Editing a minibinder against a bacterial surface protein repeat

The chemical problem at this site is how to cover a strand edge whose backbone needs hydrogen-bond partners while also accommodating the nonpolar and charged side chains around it. The target is a bacterial surface protein 26-residue repeat from Eubacteriales. All structures and binding effects here are computed, not measured.

Target sequence: MSTFFIPHQYKNLIFVPKNKESINLPEDVINIGDCAFEHCKDLNSISLPEGITSIGFRAFGNCSSLSSIELPGGLTEIERSVFSDCSSLSSIGLPEGLTSIGQYAFSNCSSLSSIELPEGLTEIERDVMWYKKS

Starting binder: MKPKIKIILKIKDSEGNKVEFEIEVNDDDDISKVLKVKKALREALKNGDPEAVEKIKKKFKNL

Structure prediction before any mutation:
């Protein structure tokens, strides 16, 4: 059985080991910090605690093996670049309460072929699905 | 090549009438325009105007 350290303070997740295919988060995590999972290139799936209300800038940046994710129901915005460079992401569950999607949130998500927008969405920033051109 | 992405809208009015609609977009499209399409469909549904719904769907199959 392997264990690994997930540093967090006052329910804020700061960073995770970069070489894990899956990660179990403490159930008391409320905020995923900026870049917390950035460059977790081996991560293929993750289950987010239901109490999460904030996911920071580029939190899943360059999670290039992440194939799907279901966002927690309390999340009201997807910040800038949260899933930037998630090139294997083919399925994402957006919560009903989501009201805004930030710039570059799904940039270079080249495997994402469809997305269902939640009813309450009122703001979509520019270049949400931007990808790099030659 | 620019990827094509389907934006799926599921709109429900206060009386339980539903409309489902897909919009095909590219990365160069101003995806925020989907919000205007959503608003127009919601208003047409609220007004009980299925002809308007069909006109909007035909007009905006692509942005």
């Amino acid at each position: 059985m392997s264990t690994f350290f997930i540093p967090h303070q006052y329910k804020n997740l700061i960073f995770v080991p970069k070489n894990k295919e899956s990660i179990n988060l403490p159930e008391d995590v409320i905020n995923i910090g900026d870049c917390a999972f950035e460059h977790c290139k081996d991560l293929n799936s993750i289950s987010l605690p239901e109490g999460i209300t904030s996911i920071g800038f580029r939190a899943f940046g360059n999670c290039s093996s992440l194939s799907s994710i279901e966002l927690p129901g309390g999340l009201t915005e997807i910040e800038r670049s949260v899933f930037s460079d998630c090139s294997s992401l083919s399925s994402i569950g957006l919560p009903e309460g989501l009201t805004s999607i930030g710039q570059y949130a799904f940039s270079n998500c080249s495997s994402l072929s469809s997305i269902e927008l939640p009813e309450g969405l009122t703001e979509i920033e520019r270049d949400v699905m931007w990808y790099k051109k030659s | 090549m620019k990827p094509k992405i389907k934006i799926i809208l599921k709109i429900k009015d206060s009386e339980g009438n539903k409309v489902e609609f897909e919009i095909e977009v590219n990365d160069d499209d101003d995806i925020s325009k989907v919000l205007k399409v959503k608003k127009a469909l919601r208003e047409a549904l609220k007004n009980g105007d299925p002809e308007a719904v069909e006109k909007i769907k035909k007009k905006f199959k692509n942005l």

The binder has 63 residues, so every higher number below belongs to the target. Initially, K6 and I8 in its first strand pair with the target backbone at S113, I115 and L117. Its first helix lies along E119 to I124, and its loops reach Y131 and K133. Each variant is made from, and compared with, the best design so far, called the template.

The first variant has L to E at position 9 and D to N at position 28. L9 rests against L117, and D28 forms a salt bridge with K133. The predicted effect is strongly affinity-reducing. No reliable bound arrangement emerges. A carboxylate beside nonpolar L117 is a plausible cause, though neutralizing D28 may contribute.

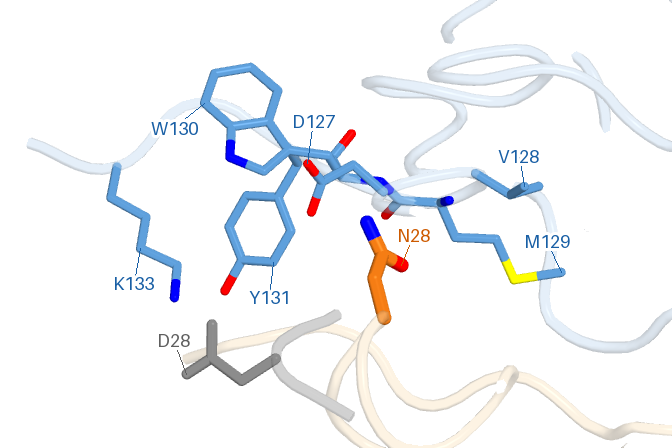
D to N at position 28, overlaid on the template's pose, with the old side chain gray, the new one orange and target residues, including Y131 and K133, blue. The close-ups each come from a single predicted structure, whose polar contacts are dashed; the description keeps to bonds found in a majority of the models.

Next come I to W at position 11 and K to Q at position 12, where both original residues only graze E119. The pair is a predicted loss for binding. W11 leans on E119, but the D27 salt bridge and R42's hydrogen bond to the E119 backbone disappear, perhaps outweighing the added packing.

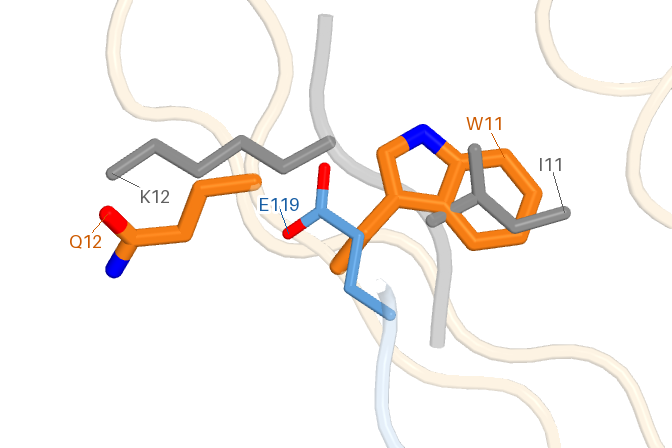
I to W at position 11 and K to Q at position 12, beside target E119.

Now take P to K at position 3 and S to R at position 32. P3, in a loop, sits against Y131, while helical S32 hardly reaches I124. Following these edits, the binder is expected to bind more tightly. K3 keeps Y131 and hydrogen-bonds to the backbone of S110 and L112, while R32 lies along I124, E125 and R126. Either long side chain could help by reaching more surface. This becomes the template.

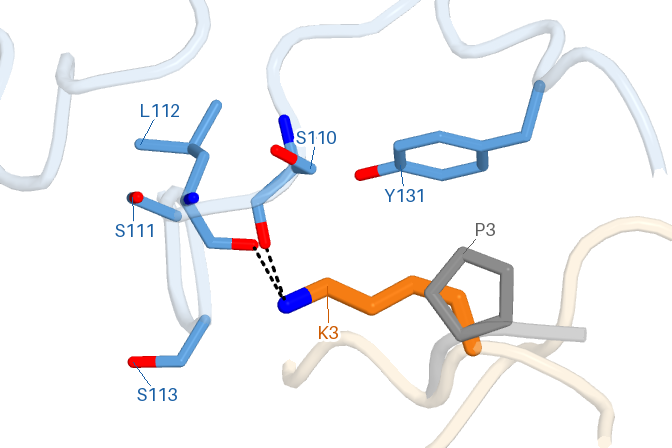
P to K at position 3, near target S110, L112 and Y131.

I to T at position 5 comes with L to Y at position 35. I5, in the first strand, contacts M129 and Y131, and helical L35 covers L121 through I124. The prediction is sharply affinity-reducing, with no convincing complex. Threonine offers less nonpolar surface, and tyrosine may be too bulky for the leucine's place.

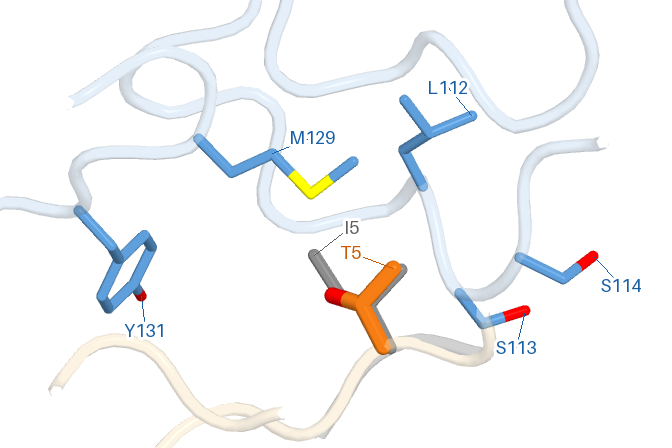
I to T at position 5, near target M129 and Y131.

Another variant combines I to D at position 8 with L to Q at position 35. I8 pairs with the target strand and touches E116, while L35 sits against L121 through I124. Together they are a large computed loss for binding, and the binder's placement becomes uncertain. Aspartate is a poor strand former and may repel E116, while glutamine puts an amide against nonpolar side chains.

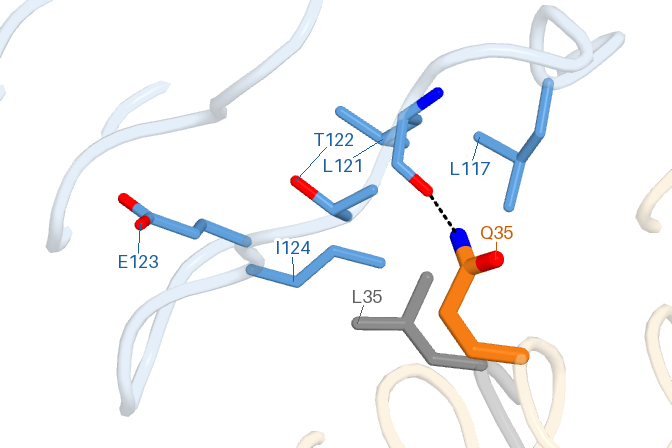
L to Q at position 35, near target L117, L121 and I124.

Consider I to M at position 5 and I to K at position 8, replacing side chains that touch M129 and Y131, and E116, respectively. This binder is predicted to bind about as tightly as the template, which stays. M5 spans L112 through I115 and M129, while K3 loses its bond to L112. K8 preserves the strand pairing, presumably because those bonds use only its backbone.

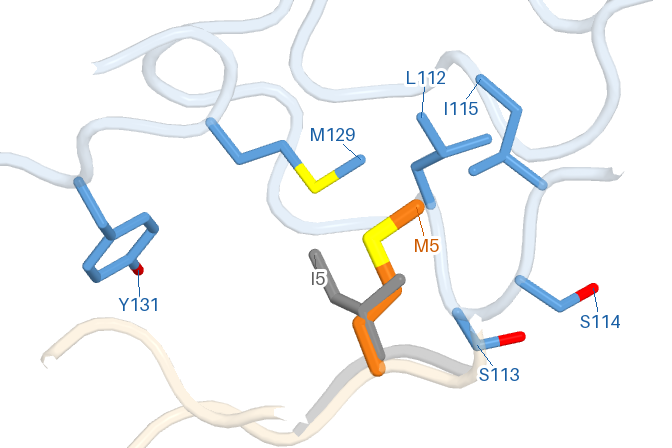
I to M at position 5, near target L112 through I115 and M129.

L to V at position 9 and L to E at position 35 replace the leucines facing L117 and the L121 to I124 stretch. The modelled effect is heavily affinity-reducing. No trustworthy binding mode remains. Burying glutamate's charge is probably costly, and the shorter valine may also reach L117 poorly.

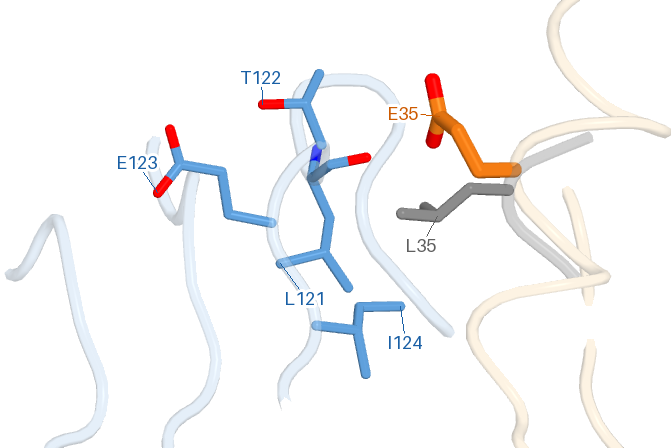
L to E at position 35, beside target L121 through I124.

Then come K to R at position 12 and V to Y at position 34. In this template K12's backbone bonds to E119, and helical V34 just brushes L117. The combination is a predicted loss for binding. R12 keeps that bond, but Y34 finds no lasting partner. K3 and I5 gain contact with W130 while contacts with L112, Y131 and E125 are lost, suggesting an unhelpful shift in the fit.

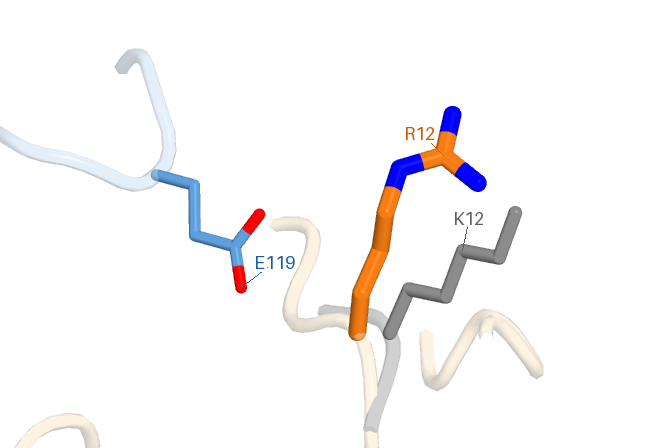
K to R at position 12, beside target E119.

The next pair is I to L at position 5 and R to F at position 32. I5 meets M129 and Y131, and R32 runs along I124 through R126. With these edits, the binder is expected to bind far less tightly. F32 touches the same residues, L5 trades Y131 for L112 through I115, and D28 approaches D127. Repulsion between those acids might matter, but the contacts don't readily explain so large a drop.

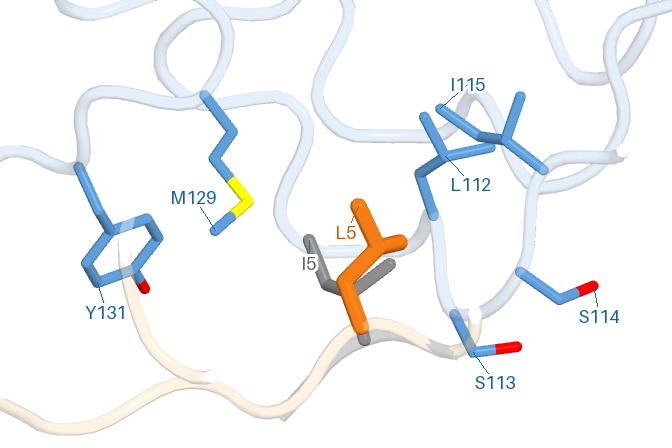
I to L at position 5, near target I115, M129 and Y131.

I to W at position 7 accompanies L to M at position 35. Strand residue I7 contacts L117 and M129, and L35 contacts L121 through I124. The computed verdict is strongly affinity-reducing. W7 additionally reaches I101 and I115, but M35 misses E123 and R42 loses its bond to the E119 backbone. The big indole may displace the helix, so touching more residues need not mean fitting better.

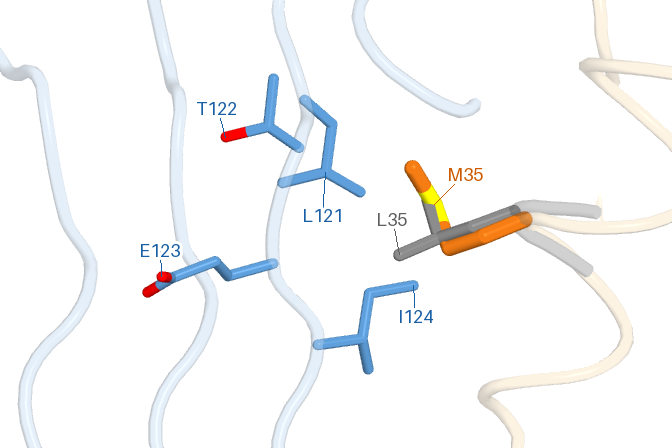
L to M at position 35, beside target L121 through I124.

Along the helix are K to N at position 38 and R to H at position 42. K38 hydrogen-bonds to the backbone of E119 and L121, while R42 engages both the backbone and the charge of E119. These edits are a modelled loss for binding. N38 scarcely reaches the target, and H42 hydrogen-bonds to E119 without a salt bridge. Lost reach and lost charge are both plausible causes.

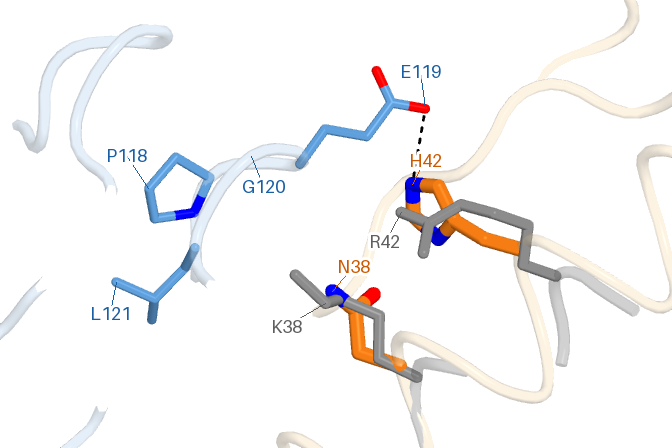
K to N at position 38 and R to H at position 42, near target P118 through L121.

I to T at position 8 and K to T at position 38 alter the strand residue beside E116 and the lysine bonded to E119 and L121. Afterward, the binder is predicted to bind less tightly. T8 retains the isoleucine's contacts, whereas T38 has no steady ones, which makes position 38 the likelier cause.

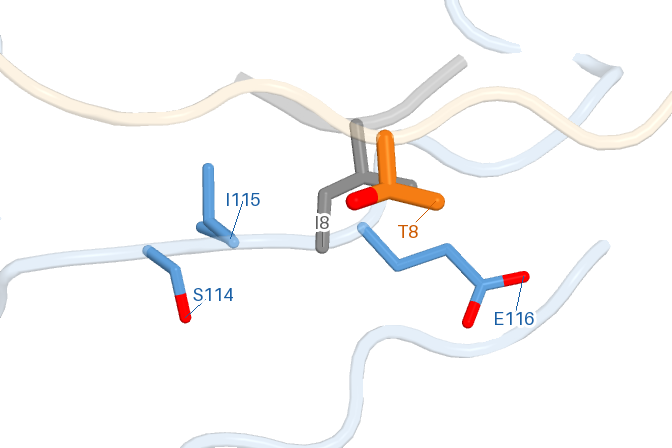
I to T at position 8, beside target S114, I115 and E116.

Next are I to E at position 5, which faces M129 and Y131, and K to P at position 38, which bonds to E119 and L121. The prediction is severely affinity-reducing, and no dependable complex forms in the model. Proline probably disrupts the helix, while glutamate brings charge onto a nonpolar patch.

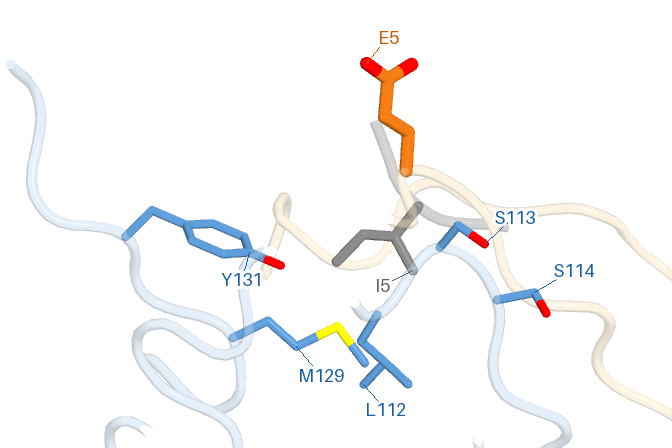
I to E at position 5, overlaid on the template's pose near target M129 and Y131.

The same residues, with the same starting contacts, now undergo I to Y at position 5 and K to R at position 38. This is a predicted gain for binding. Y5 lies against L112 and M129 and hydrogen-bonds to the M129 backbone, while R38 adds P118 to the lysine's backbone partners. Either could help, since both offer extra hydrogen bonding. Both edits enter the template.

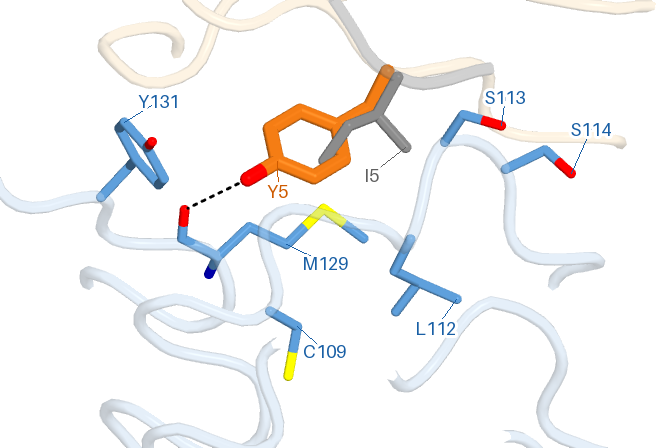
I to Y at position 5, near target L112, M129 and Y131.

I to R at position 8 and D to E at position 27 change residues touching E116 and Y131, respectively. The result is expected to bind about as tightly as the template, and is not kept. R8 maintains strand pairing and bonds to S114, and E27 and D28 form salt bridges with K133. Lost packing by I7 and I31 may offset those additions.

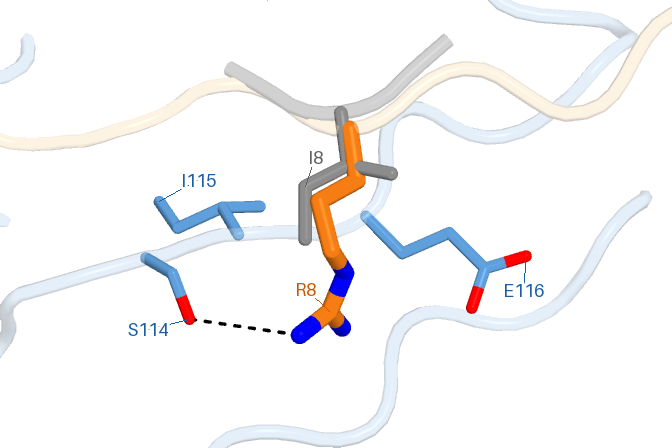
I to R at position 8, beside target S114, I115 and E116.

Now take K to T at position 12 and E to K at position 51. K12 skims E119, and E51, in the second helix, has no regular target contact. The computed effect is roughly affinity-neutral, so the template stands. T12 hydrogen-bonds to E119 as R42 loses its salt bridge there, possibly an even trade. K51 remains unengaged.

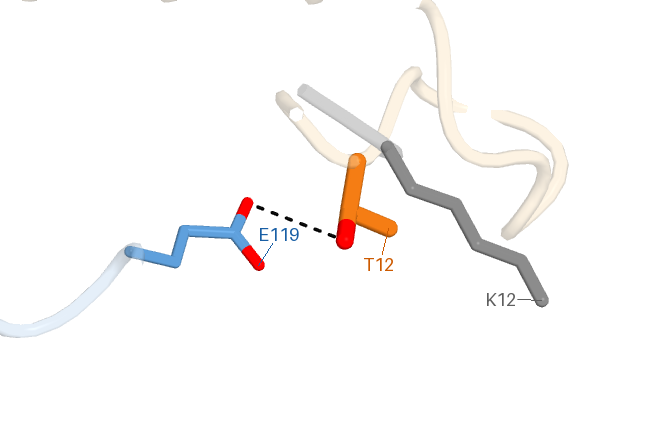
K to T at position 12, beside target E119.

R to K at position 32 comes with L to M at position 35. Here R32 touches I124 and R126, and L35 touches T122 and I124. The pair is a predicted loss for binding. Both replacements still meet I124, but I7 and I31 lose M129, hinting at looser packing nearby.

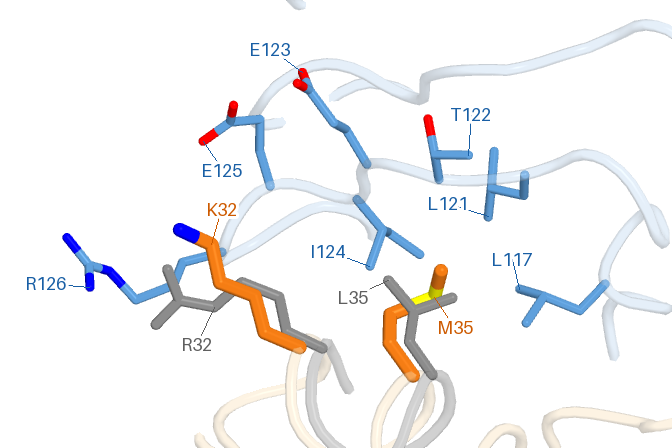
R to K at position 32 and L to M at position 35, near target L121 through R126.

D to S at position 27 and R to K at position 42 replace a loop contact with Y131 and an arginine holding E119 by backbone and charge. Following these edits, modelled binding is about as tight as before, and the template is unchanged. S27 makes only glancing contact, while K42 keeps the salt bridge, which may be enough here.

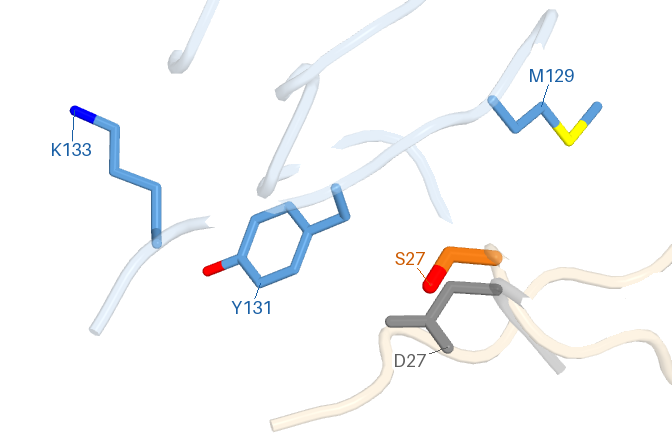
D to S at position 27, near target M129, Y131 and K133.

Consider M to N at position 1 and R to I at position 38. M1 has no stable contact, while R38 bonds to the backbone of P118, E119 and L121. The predicted effect is affinity-enhancing, and both edits are kept. N1 stays free, and I38 rests against E119 without those bonds. I11 and K12 also engage E119, and K18 forms a salt bridge with E96. A favorable resettling of the binder could explain this, though neither edit is tested alone.

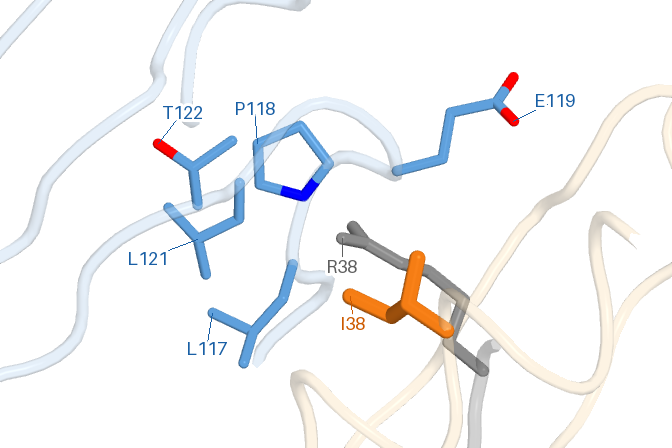
R to I at position 38, near target P118, E119 and L121.

That variant is the best overall, with a confidently modelled interface and far better predicted binding than the start. It carries N1, K3, Y5, R32 and I38.

Final binder: NKKKYKIILKIKDSEGNKVEFEIEVNDDDDIRKVLKVIKALREALKNGDPEAVEKIKKKFKNL

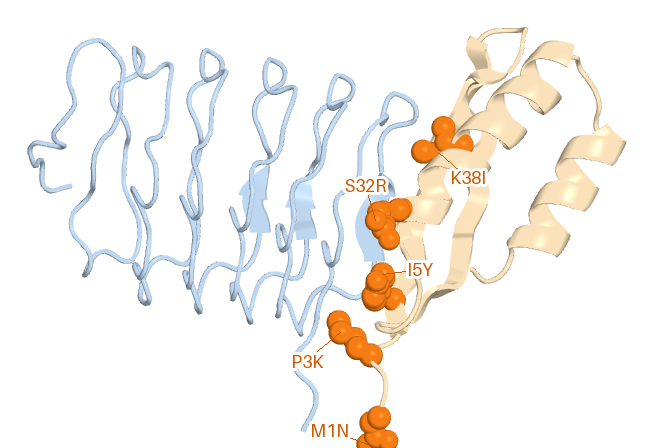
The final complex, with the target pale blue, the binder pale orange and side chains that differ from the start as orange spheres.

The predictions favor a binder strand paired through positions 6 and 8 with target S113 to L117, with I7 and L9 covering L117 and K10 meeting E116. Position 8 tolerates lysine or arginine. On the helix, they favor leucine at 35 against L121 through I124, arginine at 32, and a positive charge at 42 near E119. Position 38 does well with lysine, arginine or isoleucine, so hydrogen bonding there appears optional. Near S110, M129 and Y131, the preferred combination is lysine at 3 and tyrosine at 5.

Because the edits come in pairs, these preferences are inferences. With that caution, the predictions argue against acids at 5, 8, 9 or 35, large aromatics at 7, 32 or 35, small polar residues or proline at 38, and every replacement tried for L35.